# Editing a minibinder against a Massilia PIN domain protein

The target is a PIN domain-containing protein from unclassified Massilia, possibly just one domain of it.

Target sequence: MGLILFDTCILIDAGHGLAEALGELAYYPSADWAISSITWIEMIVGAQAGEEEETVRFLQTFQILELDQAIAAEAAAVRRHSVRSTPKIALADAIILATAKVHGLTFITRNTRDFKGKNVRIPYELRPSTTFSAVNIAPPP

Starting binder: MDYKELKEKLIKALKKAIKKAKKSGKKLFARILKSMLKLVKKMVGNGNKKSMKFLYALKRFLKKLMKIFADFFDDVDFDFDDD

This is the structural model for those sequences.
Amino acid sequence: MGLILFDTCILIDAGHGLAEALGELAYYPSADWAISSITWIEMIVGAQAGEEEETVRFLQTFQILELDQAIAAEAAAVRRHSVRSTPKIALADAIILATAKVHGLTFITRNTRDFKGKNVRIPYELRPSTTFSAVNIAPPP
Amino acid sequence: MDYKELKEKLIKALKKAIKKAKKSGKKLFARILKSMLKLVKKMVGNGNKKSMKFLYALKRFLKKLMKIFADFFDDVDFDFDDD
């Protein structure tokens, strides 16, 4: 049974009611869902007023992968490599990517700019609008 | 259970769950359920293996969500067979 690491943006989209984000989650057994502790923090910080308890409960469906020294070392390497790149990867994103790398996980994100590689899946993209609209929907693996 | 029957049962269960979530004031849960309903309704399947597999994945996910949020439903049983 292999864990799937979901980026913060996917969970944000699901919480905003984007059907394509929810479909990506549902494609995998919920026993395989994982997030970084960084994603947990970001979701709690961004929770809408009055939805904090529901947000915590939704996050309980995920296995939380903690930032340890191995992940920190990999995140430093990822961040160091990107310092000369445009755009630079944010530290939070470097930690999340490093979590996927250290655990050998498929990483699910919308972020085509910062995340490239064999284990990175981009299930959809968003177009600018007054409402979120998914485009370039990738079929399930 | 065939594709059409499974889809109809899932839509019915989702509509019931959405109504209960709204009554309980659980806005995030209601939005997630509405999004799932939208996804199921948008499915244009003919009963092929992929569409059946995805419908069962959605059924299993709904069951998991109902378990995590069970106290919002005050003794309401949304359990249905996971065959």
């Amino acid at each position: 049974m292999g864990l799937i690491l979901f980026d913060t943006c996917i969970l944000i989209d699901a919480g905003h009611g984007l059907a394509e984000a929810l479909g990506e989650l549902a494609y995998y057994p919920s026993a395989d869902w994982a997030i970084s502790s960084i994603t947990w923090i970001e979701m709690i910080v961004g929770a809408q007023a009055g939805e904090e308890e529901e947000t915590v409960r939704f996050l309980q469906t995920f296995q939380i992968l903690e930032l340890d020294q191995a992940i920190a070392a990999e995140a430093a390497a990822v961040r160091r490599h990107s310092v000369r790149s445009t755009p630079k990867i944010a530290l939070a994103d470097a930690i999340i990517l490093a979590t996927a790398k250290v655990h050998g996980l498929t990483f699910i994100t919308r972020n085509t700019r910062d995340f490239k590689g064999k284990n990175v899946r981009i299930p959809y993209e968003l177009r600018p609008s007054t409402t979120f609209s998914a485009v370039n929907i990738a079929p399930p693996p | 259970m065939d594709y059409k029957e499974l889809k109809e049962k899932l839509i019915k269960a989702l509509k019931k769950a959405i109504k209960k979530a709204k009554k309980s004031g659980k806005k995030l849960f209601a939005r997630i359920l509405k999004s799932m309903l939208k996804l199921v309704k948008k499915m244009v399947g003919n009963g092929n293996k992929k569409s059946m597999k995805f419908l069962y994945a959605l059924k299993r996910f709904l069951k998991k969500l109902m378990k995590i949020f069970a106290d919002f439903f005050d003794d309401v049983d949304f359990d249905f067979d996971d065959d």

The structures and all effects on binding are a model's predictions, and none has been measured.

## F54V + F69L

Q: In the binder's third helix, F54 rests on target G23, and F69 on target E54 and R57. What happens when both shrink?

A: The variant is predicted to bind more weakly than the starting design, which remains the current lead. Neither new side chain keeps a steady contact, probably because they lack the rings' reach.

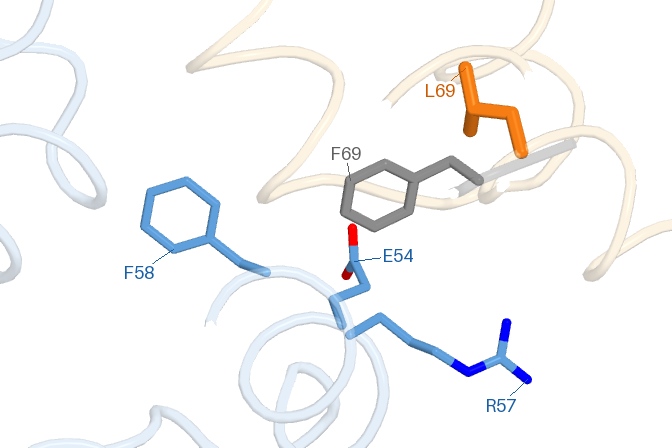
F69L beside target E54, R57 and F58, with the old side chain gray, the new one orange and the target's residues blue. Dashes in these pictures mark polar contacts in a single prediction; a bond that most other predictions lack is treated as absent in the text.

## K26R + I68K

Q: Binder K26, in a loop, lies against target E54. I68, in the third helix, touches target T61 and R57, also hydrogen bonding to the latter through backbone. How do arginine and lysine fare here?

A: They are expected to reduce affinity. R26 gains a salt bridge to target E53 but approaches positive R57, while K68 shifts its packing to target Q60. Repulsion from R57 may outweigh the new bridge.

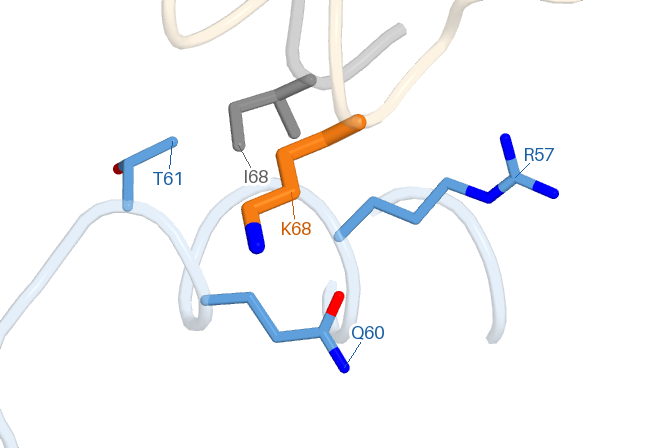
I68K near target R57, Q60 and T61.

## L28A + R31S

Q: In the binder's second helix, L28 nestles among target G15, E51, E54 and T55. R31 forms a salt bridge with E51 and a hydrogen bond to G15's backbone. What follows from shortening both?

A: The variant is far less likely to bind, by the model, which cannot place it reliably. Removing both packing and charge pairing plausibly costs the helix its anchor.

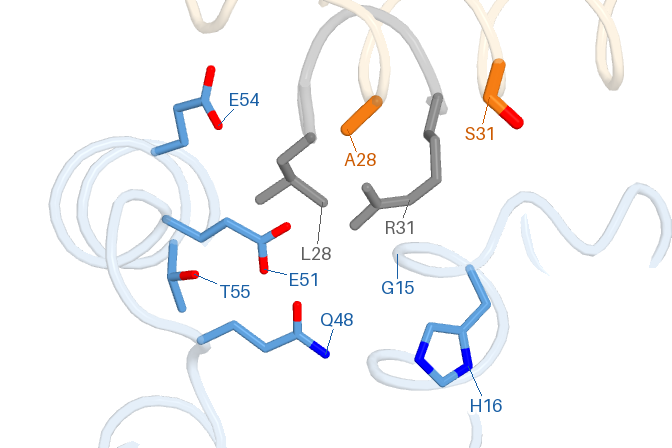
L28A + R31S with target G15, E51, E54 and T55.

## F29Y + I68F

Q: Binder F29 meets target E54 only through a backbone hydrogen bond, while I68 lies on target R57 and T61. What does extra aromatic bulk do?

A: The calculation strongly disfavors it. Y29 now leans on target E54 and F68 reaches target Q60, but binder D71 loses its salt bridge to target R57. The larger groups may displace their neighbors.

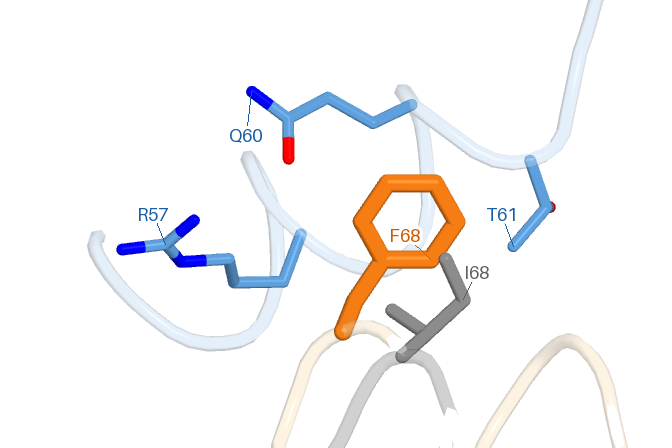
I68F beside target R57, Q60 and T61.

## L39R + K42Q

Q: Along the second helix, binder L39 touches target A19, and K42 pairs with target E20. What if the positive charge moves to position 39?

A: Predicted binding is much weaker. R39 only grazes A19 and E20, and Q42 finds no lasting partner. The arginine seems to replace neither the nonpolar contact nor the salt bridge.

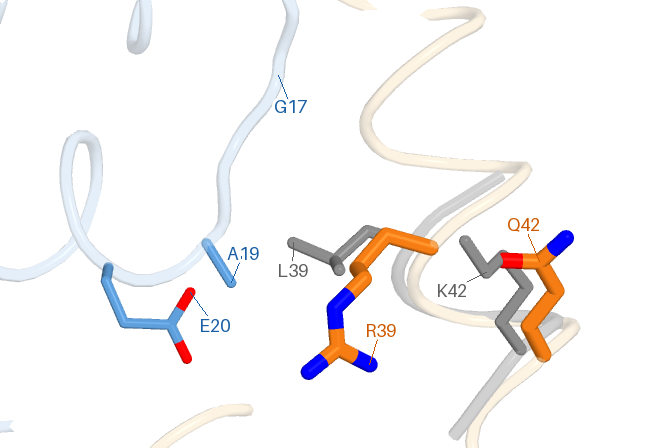
L39R + K42Q near target G17, A19 and E20, with the old binder overlaid on the new pose.

## F29L + I68A

Q: Binder F29 and I68 make backbone hydrogen bonds with target E54 and R57, respectively, and I68 also packs against R57 and T61. How do smaller side chains compare?

A: They are expected to enhance affinity, and this variant becomes the current lead. Both bonds survive, and binder F54 reaches target Y27. Backbone bonds need no large side chain, though that alone does not explain the gain.

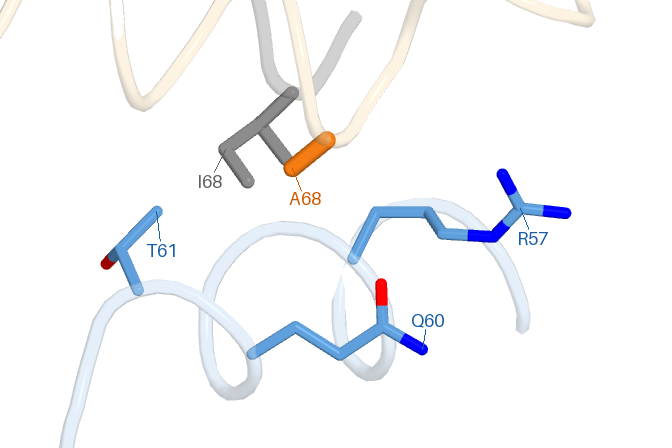
I68A with target R57, Q60 and T61.

## L29F + L58F

Q: Binder L29 holds the backbone bond to target E54, and L58, in the third helix, sits on target A26. What does phenylalanine at both sites bring?

A: The variant is less likely to bind, by the model. Both residues keep their partners, so the contacts offer little explanation. Restoring the ring at 29 may undo part of the previous gain.

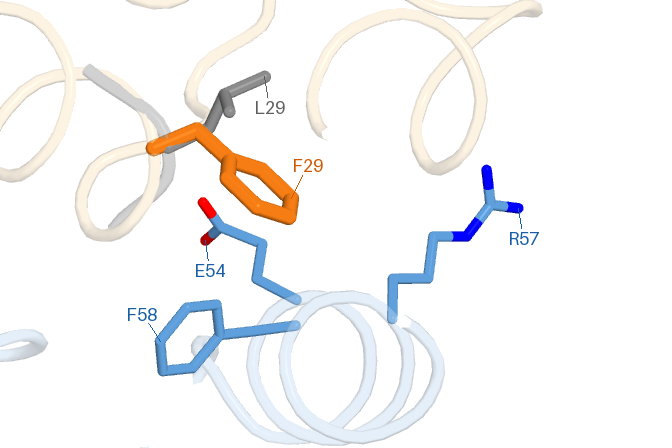
L29F beside target E54, R57 and F58.

## A57F + F61Q

Q: In the third helix, binder A57 just brushes target A26, while F61 lies against target L22 and W33. Can the ring move from 61 to 57?

A: The move is strongly disfavored by the calculation, and no dependable binding arrangement emerges. Glutamine probably suits that hydrophobic patch poorly, and a ring at 57 may also crowd the target.

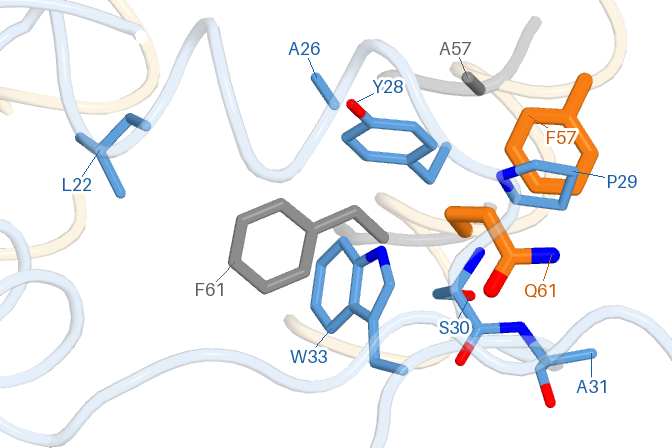
A57F + F61Q overlaid on the earlier design's pose, near target L22, A26, P29 and W33.

## L28M + A57L

Q: Binder L28 contacts target G15, E51, E54 and T55, while A57 hardly reaches target A26. What do longer nonpolar side chains do?

A: The variant is predicted to bind more tightly and becomes the current lead, retaining F29L + I68A. M28 trades target G15 for F58, and L57 spreads over target A26, Y27, Y28 and P29. Either could help by covering more nonpolar surface.

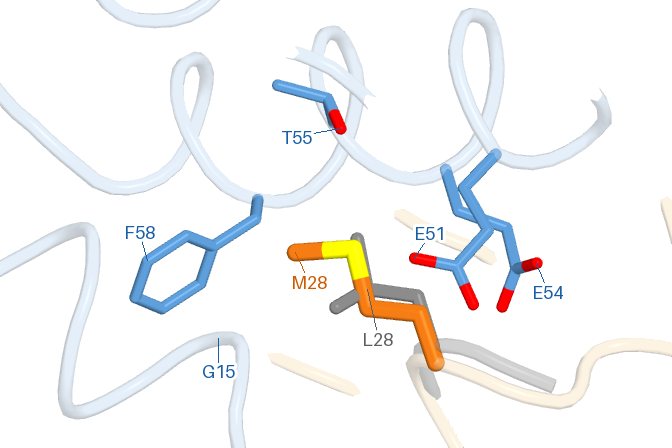
L28M among target G15, E51, E54, T55 and F58.

## I32A + S35M

Q: In the second helix, binder I32 touches target G15, L22 and F58, and S35 hydrogen bonds to the backbone of target G17. What if bulk shifts from 32 to 35?

A: This is expected to reduce affinity sharply. A32 keeps only L22, while M35 covers target G17, A19 and L22 without the hydrogen bond. That packing apparently cannot repay the losses.

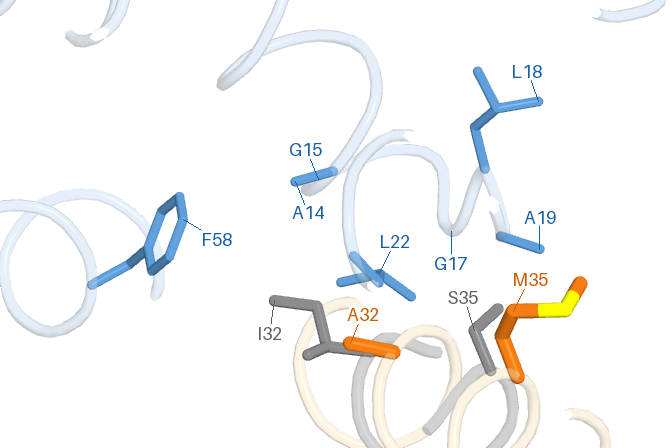
I32A + S35M near target G15, G17, A19, L22 and F58.

## K26R + F61R

Q: Binder K26 rests on target E54, and F61 on target L22, L25, A26 and W33. How does arginine serve at both positions?

A: Binding is predicted to weaken greatly. R26 again approaches the like charge of target R57, and R61 retains only target A26. A charged group is probably a poor cover for the hydrophobic patch.

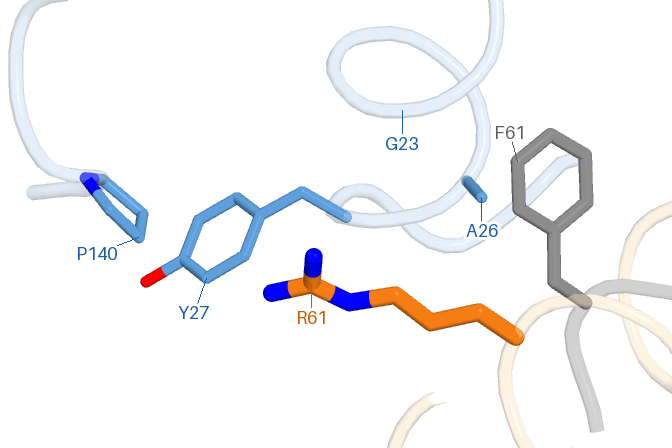
F61R near target G23, A26 and Y27, with the old binder overlaid on the new pose.

## L57W + F69R

Q: Binder L57 spans target A26 through P29, and F69 lies on target E54 and R57. What comes of tryptophan and arginine here?

A: By the model, the variant is much less likely to bind, and its placement is uncertain. Tryptophan may be too large, and the new arginine could be repelled by target R57.

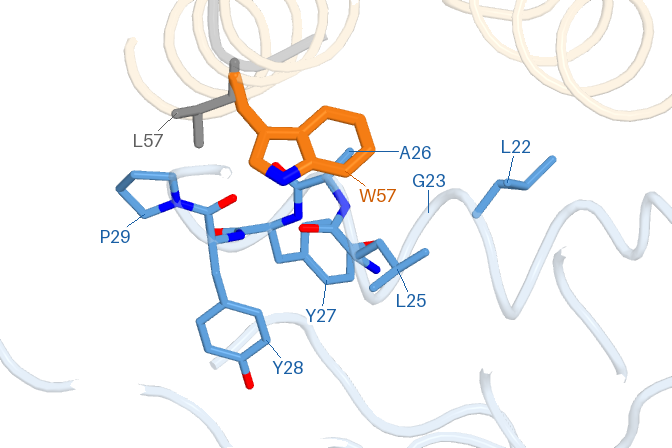
L57W overlaid on the earlier design's pose, near target A26, Y27, Y28 and P29.

## M36K + A68K

Q: Binder M36, in the second helix, skims target L22, and A68 makes a backbone bond with target R57. What do lysines change?

A: The calculation disfavors them heavily. K36 hydrogen bonds to L22's backbone and K68 lies along target R57, Q60 and T61, but binder L58 loses target A26 and F61 loses target L25. Charges beside L22 and R57 may cost more than the added contacts return.

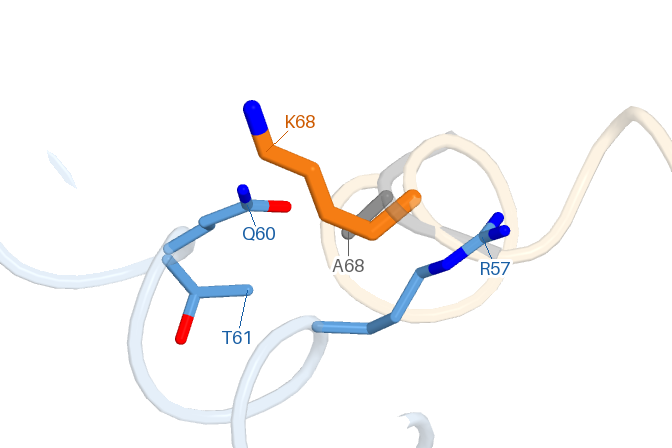
A68K beside target R57, Q60 and T61.

## I32W + L57Y

Q: Binder I32 fits against target G15, L22 and F58, and L57 against target A26 through P29. How are large rings received?

A: A large drop in affinity is expected. W32 adds target A14, but Y57 leaves target A26, and binder F61 loses target L25 and A26. The rings may prop the surfaces apart.

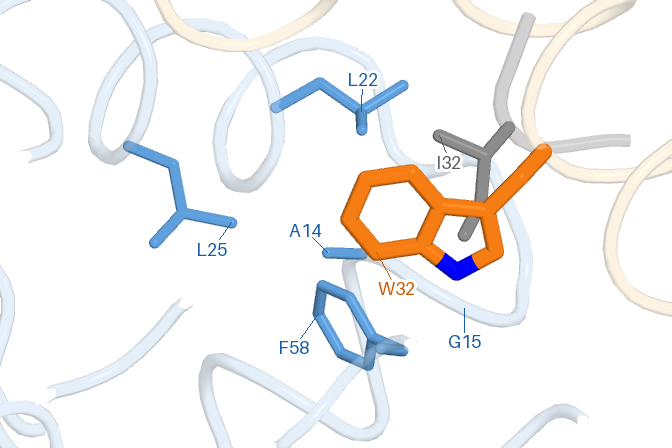
I32W among target A14, G15, L22, L25 and F58.

## M28N + L57V

Q: Binder M28 reaches target E51, E54, T55 and F58, while L57 covers target A26 through P29. What happens with shorter side chains?

A: Predicted binding is far weaker, with no trustworthy placement on the target. Asparagine probably lacks the nonpolar reach of leucine or methionine at 28, and valine, which favors helices less than leucine, may add to the loss.

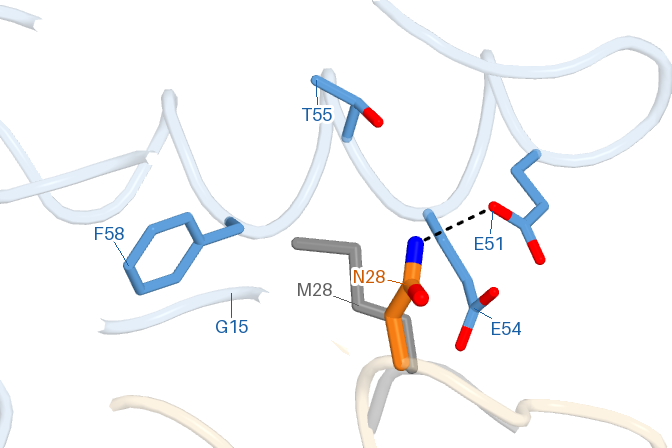
M28N with target G15, E51, E54, T55 and F58.

## M28R + R31H

Q: Binder M28 packs between target E51, E54, T55 and F58. R31 pairs with E51, touches target H16 and bonds to G15's backbone. Can the arginine move to 28?

A: The variant is strongly disfavored by the calculation. R28 takes over the bonds to E51 and G15, and H31 bonds to H16's backbone. However, neither position 28 nor binder I32 still touches target F58, suggesting that polar bonds cannot replace this packing.

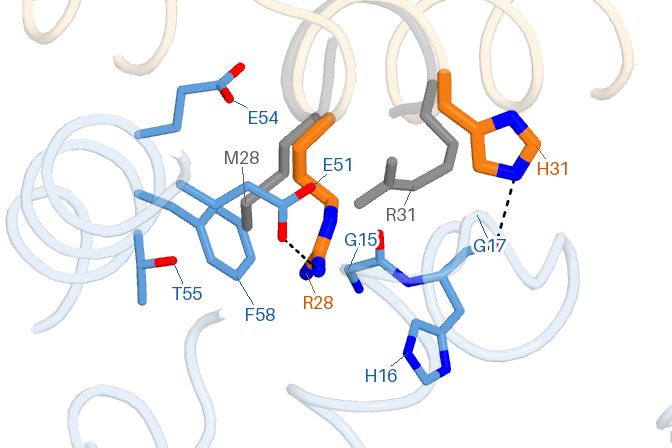
M28R + R31H near target G15, H16, E51 and F58.

## R31F + F54H

Q: Binder R31 engages target G15, H16 and E51, while F54 rests on target A26 and Y27. What do phenylalanine and histidine do in their places?

A: They are expected to reduce affinity. F31 lies on target H16 and G17, and H54 keeps only Y27. Losing the arginine's salt bridge and hydrogen bond is a likely contributor.

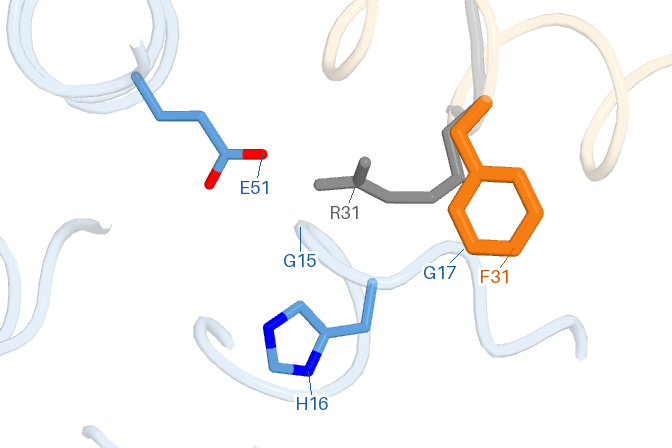
R31F beside target G15, H16, G17 and E51.

## L14A + L57N

Q: Binder L14, in the first helix, has no steady contact with the target, whereas L57 covers target A26 through P29. What follows from trimming one and making the other polar?

A: The variant is predicted to bind more tightly and becomes the current lead. N57 hydrogen bonds to the backbone of target A26 while still touching A26, Y28 and P29. That bond is a plausible reason, although binder A14, still without a steady contact, could act indirectly.

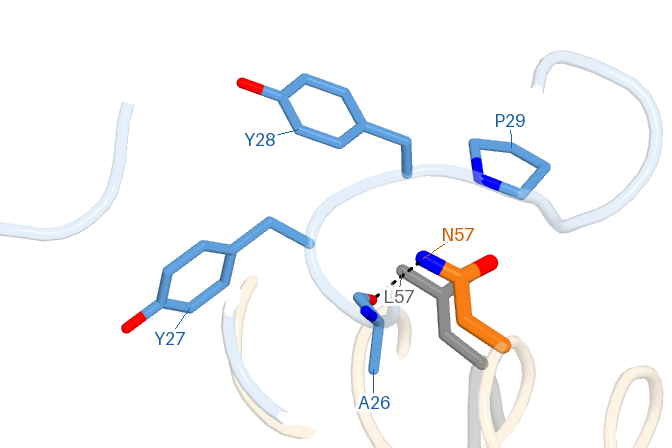
L57N with target A26, Y27, Y28 and P29.

## A68I + F72Y

Q: In the third helix, binder A68 touches target R57 and makes a backbone bond with it, and F72 lies on target E53 and R57. What does enlarging both do?

A: Predicted affinity is about unchanged, and the current lead stays. I68 adds target Q60 and T61, while Y72 makes only glancing contact with E53 and R57. The effects may cancel, or both may be small.

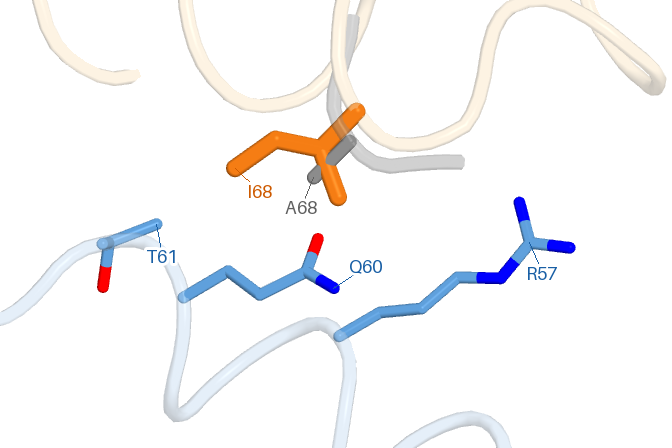
A68I beside target R57, Q60 and T61.

## The resulting design

The best design overall carries L14A + L28M + F29L + A57N + I68A. It is predicted to bind far more tightly than the starting design, with a confidently modelled interface.

Final binder: MDYKELKEKLIKAAKKAIKKAKKSGKKMLARILKSMLKLVKKMVGNGNKKSMKFLYNLKRFLKKLMKAFADFFDDVDFDFDDD

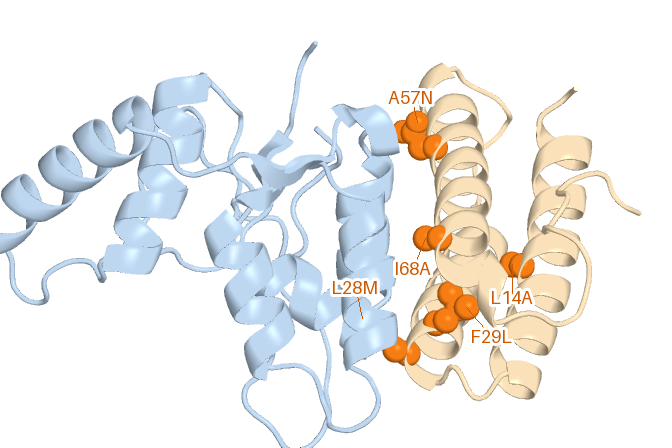
The final complex, with the target pale blue, the binder pale orange and side chains that differ from the start as orange spheres.

## What this target wants from a binder

Edits always came in pairs, so preferences at single positions are inferences.

On the binder's second helix, the predictions favor methionine or leucine at 28 and isoleucine at 32, packing around target G15, T55 and F58. They favor arginine at 31 for target E51, serine at 35 for the backbone of target G17, and leucine at 39 beside target A19. Binder positions 27 to 29 hold target E54 through backbone bonds, and leucine suffices at 29.

On the third helix, they favor phenylalanine at 61 against target L22 and W33, supported by binder F54 and L58 around target A26. Position 57 suits leucine or asparagine, the latter adding a bond to A26's backbone. Binder F69 and F72 pack against target R57, D71 pairs with its charge, and alanine is enough at 68.

The predictions disfavor variants with rings at binder positions 32 or 57, short or polar residues at 28, polar residues at 61, or added positive charge near target R57. Extra contacts tend not to be rewarded when they displace the existing nonpolar packing.